# Editing an antibody Fv against a carboxymuconolactone decarboxylase-like protein

The target is a bacterial carboxymuconolactone decarboxylase-like domain-containing protein.

Target sequence: MDERMKELFAIGASAAVNCHPCIEHHLAECDRLGIDRAQVKAAAEVGLMVNRGAAAKTRDKLDALLGKAESRTGGASSCGCSS

Starting Fv, with heavy (HC) and light (LC) chains each numbered sequentially: VH: EVQLQESGPSLVKPSQTLSLTCSVTGDSVSTRLWSWIRKFPGNKLEYMGYIYFHGKTVYHPSLKSRISITRDTSKNQYYLQLNSVTTEDTATYYCARGAYNYWGQGTSVTVSS VL: DIVLTQSPATLSVTPGDSVSLSCRASQSVGNNLHWYQQKSHESPRLLIKYTSELMSGIPSRFSGSGSGTDFTLSINSVETEDFGMYFCQQNGKKPYTFGGGTKLEIK

Structure prediction before any mutation:
Amino acid sequence: MDERMKELFAIGASAAVNCHPCIEHHLAECDRLGIDRAQVKAAAEVGLMVNRGAAAKTRDKLDALLGKAESRTGGASSCGCSS
Amino acid sequence: EVQLQESGPSLVKPSQTLSLTCSVTGDSVSTRLWSWIRKFPGNKLEYMGYIYFHGKTVYHPSLKSRISITRDTSKNQYYLQLNSVTTEDTATYYCARGAYNYWGQGTSVTVSS
Amino acid sequence: DIVLTQSPATLSVTPGDSVSLSCRASQSVGNNLHWYQQKSHESPRLLIKYTSELMSGIPSRFSGSGSGTDFTLSINSVETEDFGMYFCQQNGKKPYTFGGGTKLEIK
């Protein structure tokens, strides 16, 4: 695997799991490798997208087990999201 | 547009400390990676070291005991300090950003008594 | 340290000639080999990154090839602005090192 591709995957993975020290380390590696910052930002956004999906699923799981929907977006459809 | 400009003395005596400044415009020295590279007489290039955006430095092993790279983010400058110079440190010194597609013009330094 | 050996040290050619410059690494650097041009009184300019990736704004007559330890910079039909020094550089293993350079000069 190309070292640049490895570091772009690592940035995405680091963003997906909220590892700030990982983000700093891999951003430094991206700079060392001369990766365009637009590409780094795009890889990070993919990771953040995965993170948002995972967080939503965790919320669904907690709601199913605890039976509580006092979250802002709990109960899925009652928050006015369609407006 | 990113621009880098080296400044400092052109003549330094043996055993003294060489101090150079790189002034940066168009980007911040608190981001990315900033390096010092030198070119000896005879066209040999040597990668001296660099400072990362978070302040960590990496130095060429042969220089580690006498090199220091620092920065001043308020002036948007970073610096090279090379202690105990000899005539073998005579070179053109360059500052550069990142993947080395932004280089300063270079400054010639002669070490001579 | 990884030693990059460039050959020939000097290459004398006439504009219009096609040339190849060699860079050999003492250990494998994968594709982490880059080519710079330095003309008189100028700073080095990155021509090719990662063995074969031509930088934006560099004429298509330049190309790179190789892998591991054996790398080549090719110039198809040398033009007068191409004369100068050419360096290879590796960032596959620390410390990062440069080759000794090849001088391309007019015959």

Every structure and every effect on binding described here is predicted by computation, not measured.

## Candidate 1

LC Y96E raises computed binding sharply and gives the first template, the design on which further edits are made. LC Tyr96 hydrogen-bonds to target Arg32 and rests against it, whereas glutamate forms a salt bridge, probably a better match for the positive charge. HC Tyr50 and LC Lys94 also come close to that arginine, and the lysine pairs with target Glu29.

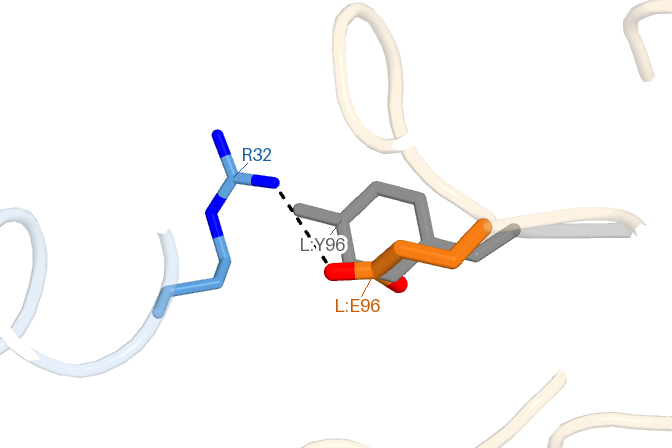
LC Y96E beside target Arg32, with the old side chain gray, the new one orange and the target blue. The close-ups each come from a single predicted structure, whose polar contacts are dashed; the discussion ignores those that don't recur across predictions.

## Candidate 2

HC F53P/A99G with LC G92L is predicted to bind better and becomes the template. HC Pro53 retains only Ala28 of the target patch that phenylalanine covers (Glu24, Leu27, Ala28). At previously unengaged positions, HC Gly99 hydrogen-bonds to target Asp31, backbone to backbone, and LC Leu92 meets target Glu3. The backbones of HC Thr31 and Leu33 gain hydrogen bonds to target Arg37 and Asp31, respectively, and HC His54 reaches target Glu24. Smaller side chains may let the HC loops settle closer, though no single edit can be credited.

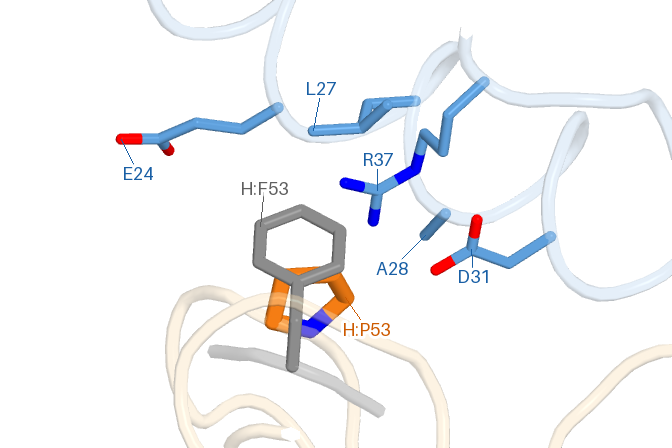
HC F53P with target Glu24, Leu27, Ala28, Asp31 and Arg37.

## Candidate 3

LC N31L/N32D is a much poorer predicted binder and is dropped. LC Leu31 cannot keep asparagine's hydrogen bond to target Asp2, and LC Asp32 brings a negative charge to the edge of target Glu3. Either change could contribute.

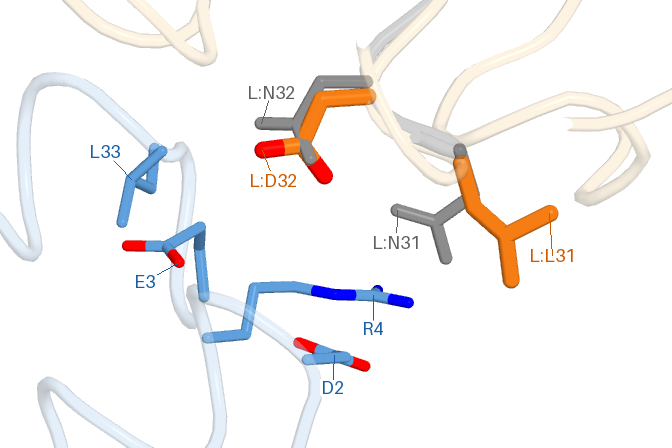
LC N31L/N32D with target Asp2, Glu3, Arg4 and Leu33.

## Candidate 4

HC H54A leaves computed binding essentially unchanged, so the template stands. Alanine touches target Glu24 as histidine does, and LC Asn32 makes fuller contact with target Glu3. The imidazole ring appears dispensable.

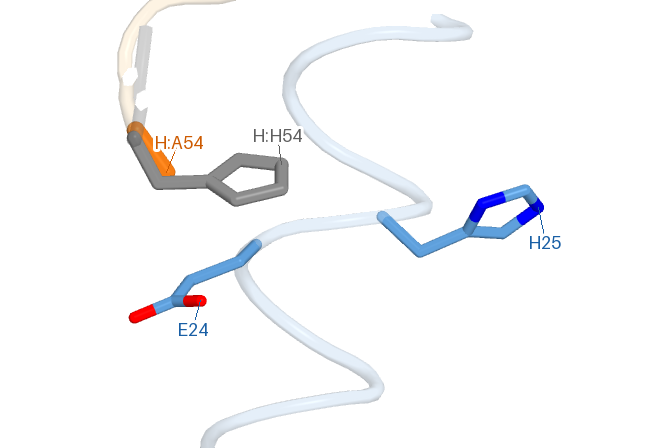
HC H54A with target Glu24 and His25.

## Candidate 5

HC L33Y with LC Y50D/K94R greatly underperforms in silico and is discarded. In the template, HC Leu33 lies against target Asp31 and Arg32, LC Tyr50 contacts target Arg4 and hydrogen-bonds to the target Leu33 backbone, and LC Lys94 pairs with target Glu29. The candidate cannot be placed reliably, so its own contacts are unknown.

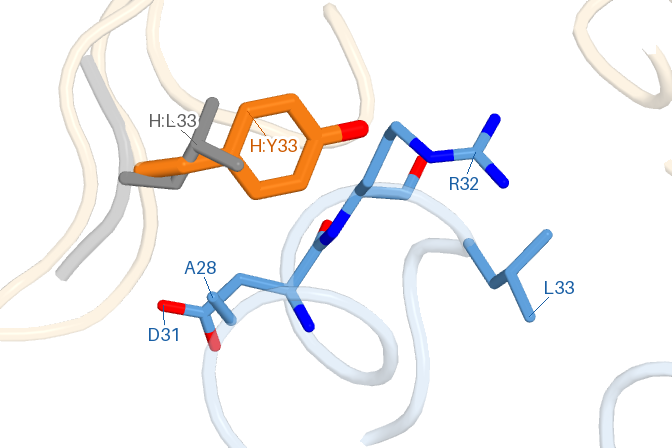
HC L33Y overlaid on the template's pose, with target Ala28, Asp31, Arg32 and Leu33.

## Candidate 6

With HC Y50Q and LC Y50S/N91D, the modelled interaction gets much weaker, and the template is kept. The edits remove aromatic rings lying against target Arg32 (HC Tyr50) and Arg4 (LC Tyr50), and replace LC Asn91, whose backbone hydrogen-bonds to target Arg32. Lost packing is a plausible cause, but the new pose is too uncertain to tell.

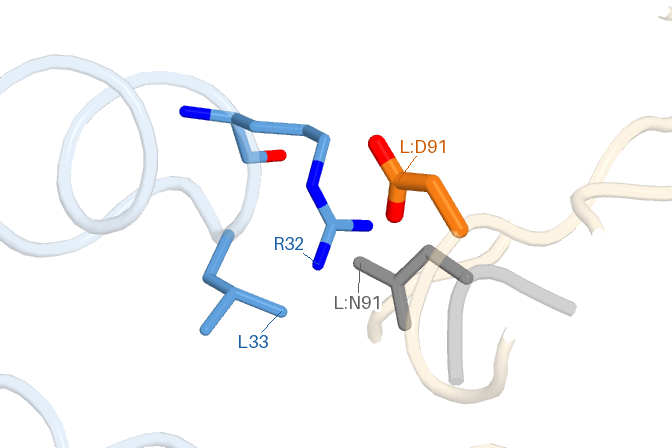
LC N91D with target Arg32 and Leu33.

## Candidate 7

HC Y52N/N101K outperforms the template in silico and replaces it. HC Asn52 keeps tyrosine's contact with target Ala28 using less bulk, while HC position 101 has no stable target contact before or after. The contacts do not explain the gain.

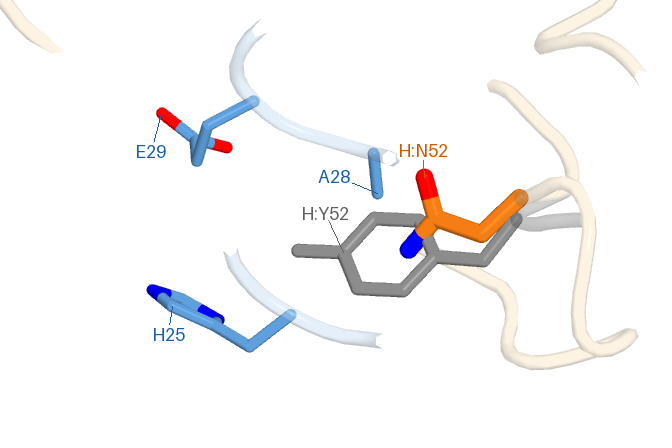
HC Y52N with target His25, Ala28 and Glu29.

## Candidate 8

HC L33Y with LC N91D is predicted to bind far worse and is not kept. Both original residues make backbone hydrogen bonds, HC Leu33 to target Asp31 and LC Asn91 to target Arg32. Added bulk or charge may disturb this close fit, but no dependable pose emerges.

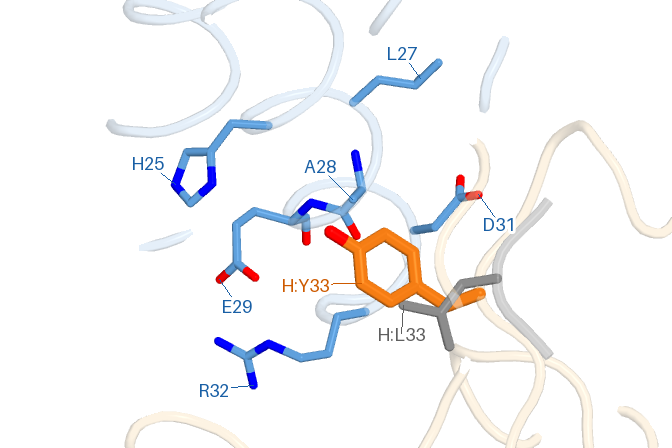
HC L33Y overlaid on the template's pose, with target residues including Ala28, Asp31 and Arg32.

## Candidate 9

Computed binding falls steeply with HC G98S/G99P, so both glycines stay. HC Ser98 only grazes target Asp31 and Arg32. HC Pro99 touches target Gly34 but loses the backbone hydrogen bond to target Asp31, perhaps because proline lacks an amide hydrogen and constrains the loop. The HC Leu33 bond to that aspartate also disappears, as do the contacts of HC Tyr50 and Asn52.

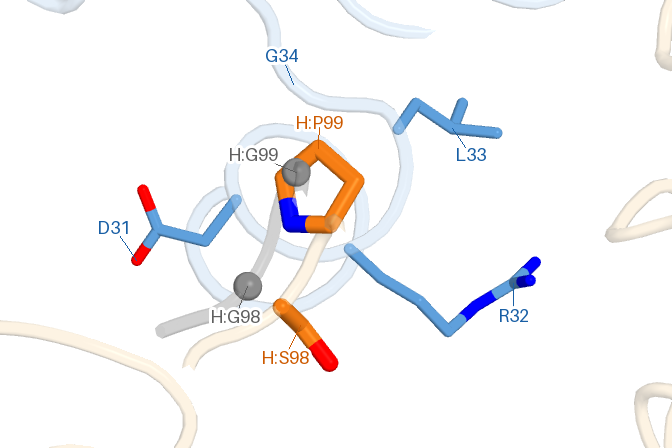
HC G98S/G99P with target Asp31, Arg32, Leu33 and Gly34.

## Candidate 10

LC K94I performs about as well as the template in silico and is not adopted. Isoleucine still lies against target Arg32 but gives up the salt bridge to target Glu29. Removing a positive charge from beside the arginine may offset that loss.

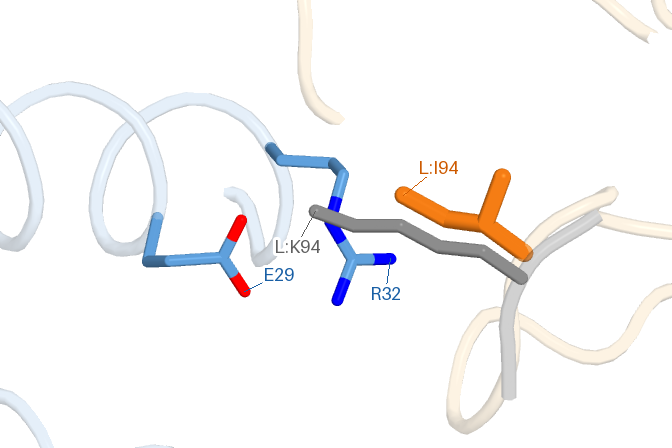
LC K94I with target Glu29 and Arg32.

## Candidate 11

LC N32D alone makes the modelled interaction much weaker and is rejected. Asparagine only brushes target Glu3, whereas aspartate sits against it, suggesting repulsion between carboxylates. A new hydrogen bond from LC Asn91 to the target Arg32 backbone does not compensate. This edit could by itself account for the loss in candidate 3.

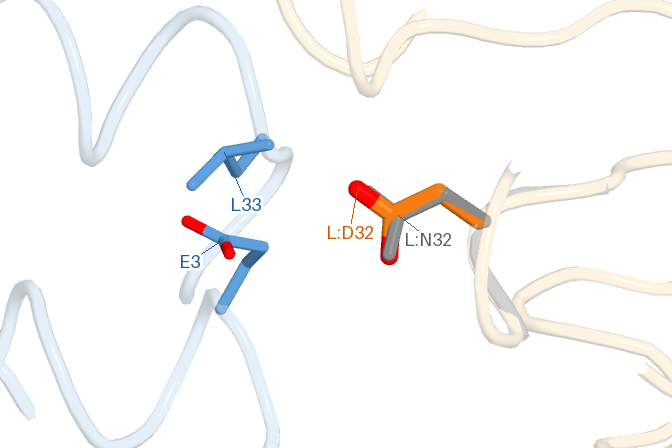
LC N32D with target Glu3 and Leu33.

## Candidate 12

HC R32W/L33V/P53Y is a far poorer predicted binder, leaving the template unchanged. HC Trp32 contacts target Asp31 as well as Arg37, HC Val33 trades target Arg32 for Ala28, and HC Tyr53 covers target Glu24, Leu27 and Ala28, hydrogen-bonding to the glutamate's backbone. However, HC Thr31, Val33 and Gly99 lack the template's backbone hydrogen bonds, which seem to matter more than added side-chain contact.

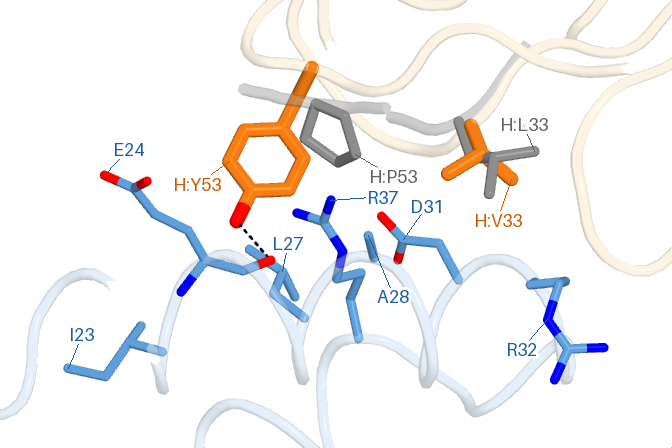
HC L33V/P53Y with target residues including Glu24, Leu27, Ala28 and Asp31.

## Candidate 13

HC R32H with LC L92P underperforms heavily in silico and is set aside. HC His32 still meets target Arg37, without the like-charge pairing, and LC Pro92 still meets target Glu3. HC Pro53 loses target Ala28, while LC Asn32 and Asn91 gain contact with target Glu3 and Leu33, respectively. These shifts do not readily explain so large a drop.

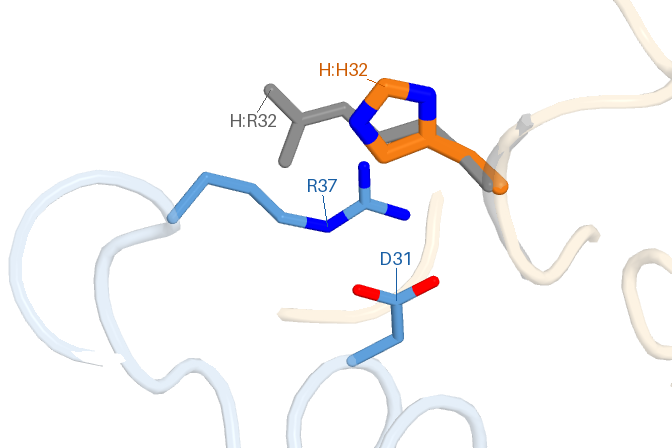
HC R32H with target Asp31 and Arg37.

## Candidate 14

Computed binding goes down with LC N31S/N91F, which is not carried forward. LC Phe91 preserves the backbone hydrogen bond to target Arg32 and adds contact with target Leu33, but the shorter LC Ser31 loses the bond to target Asp2. That loss may be responsible, although the edits are not separated.

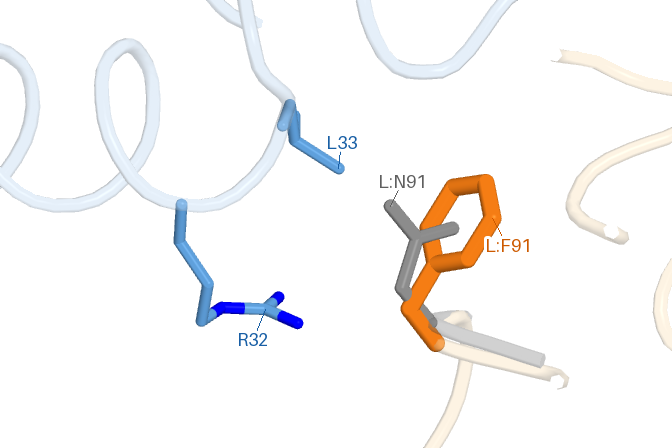
LC N91F with target Arg32 and Leu33.

## Candidate 15

HC R32E with LC E53Q/K94H is predicted to bind much worse, and the template holds. HC Glu32 might in principle complement target Arg37, but the LC edits remove the salt-bridge partners of target Arg4 and Glu29. Without a reliable pose the cause stays open, though candidate 10 suggests the latter bridge is expendable.

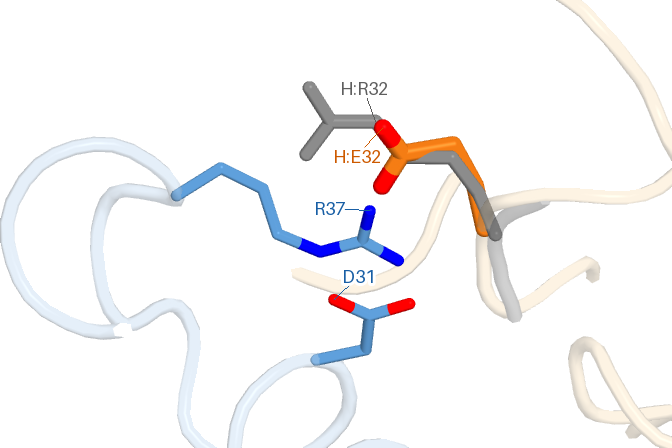
HC R32E overlaid on the template's pose, with target Asp31 and Arg37.

## Candidate 16

HC N52T with LC K94I is a better predicted binder and becomes the template. HC Thr52 keeps the contact with target Ala28, and LC Ile94 again stays against target Arg32 without the bridge to target Glu29. Since LC K94I alone is neutral, the gain probably comes from threonine or from the combination. Threonine's methyl group may suit the small nonpolar alanine.

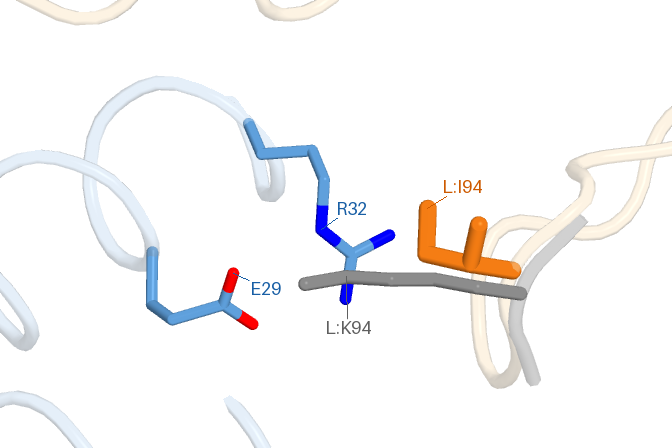
LC K94I beside target Glu29 and Arg32.

## Candidate 17

The modelled interaction weakens greatly with HC L33Y/G99F, and neither edit is kept. HC Tyr33 still touches target Asp31 and Arg32, and HC Phe99 reaches target Leu33 and Gly34, but both positions lose their backbone hydrogen bonds to the aspartate. HC Pro53 also parts from target Leu27 and Ala28, as though the rings hold the HC away.

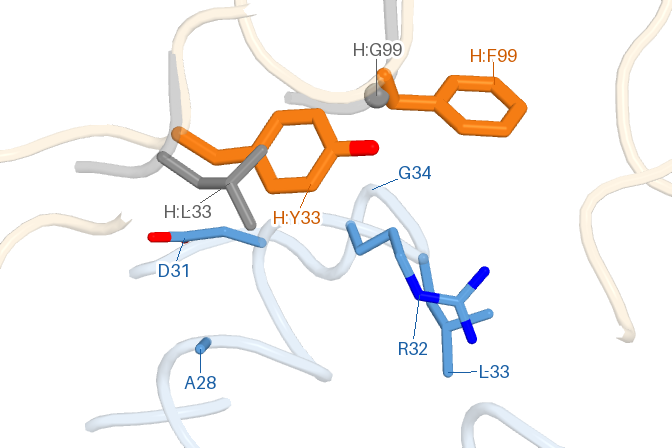
HC L33Y/G99F with target Ala28, Asp31, Arg32, Leu33 and Gly34.

## Final design

Candidate 16 is the best overall, with a confidently modelled interface and far better predicted binding than the starting Fv. It carries HC Y52T/F53P/A99G/N101K and LC G92L/K94I/Y96E.

Final sequence: VH: EVQLQESGPSLVKPSQTLSLTCSVTGDSVSTRLWSWIRKFPGNKLEYMGYITPHGKTVYHPSLKSRISITRDTSKNQYYLQLNSVTTEDTATYYCARGGYKYWGQGTSVTVSS VL: DIVLTQSPATLSVTPGDSVSLSCRASQSVGNNLHWYQQKSHESPRLLIKYTSELMSGIPSRFSGSGSGTDFTLSINSVETEDFGMYFCQQNLKIPETFGGGTKLEIK

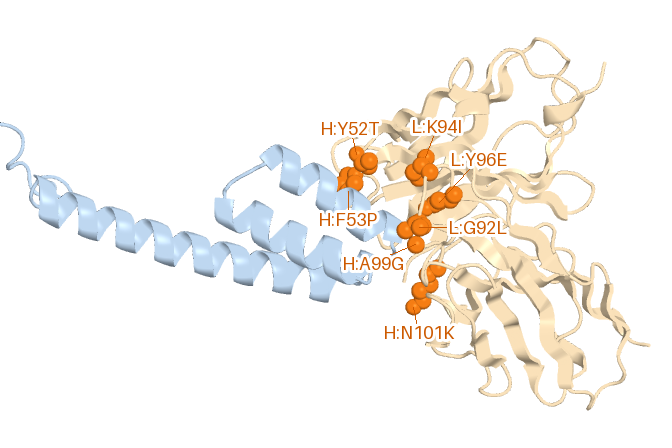
The final complex, with the target pale blue, the binder pale orange and side chains that differ from the start as orange spheres.

## What the predictions favor

The clearest preference is for a carboxylate at LC position 96 facing target Arg32, with HC Leu33, HC Tyr50 and LC Ile94 around that arginine. The predictions also favor close backbone approach, with HC Leu33 and Gly99 hydrogen-bonded to target Asp31, HC Thr31 to target Arg37, and LC Asn91 to target Arg32. Compact HC Thr52 and Pro53 appear to suit target Ala28, while HC position 54 tolerates alanine.

Near the target's N-terminus, the favored designs keep hydrogen-bonding LC Asn31 at Asp2, neutral LC Asn32 and Leu92 at Glu3, and aromatic LC Tyr50 and acidic LC Glu53 at Arg4.

The predictions argue against aspartate at LC position 32, and against bulky or rigid replacements at HC positions 33 and 99 that cost backbone hydrogen bonds. Every candidate replacing HC Arg32 also fares poorly, despite its like charge with target Arg37, although these HC warnings all rest on combined edits.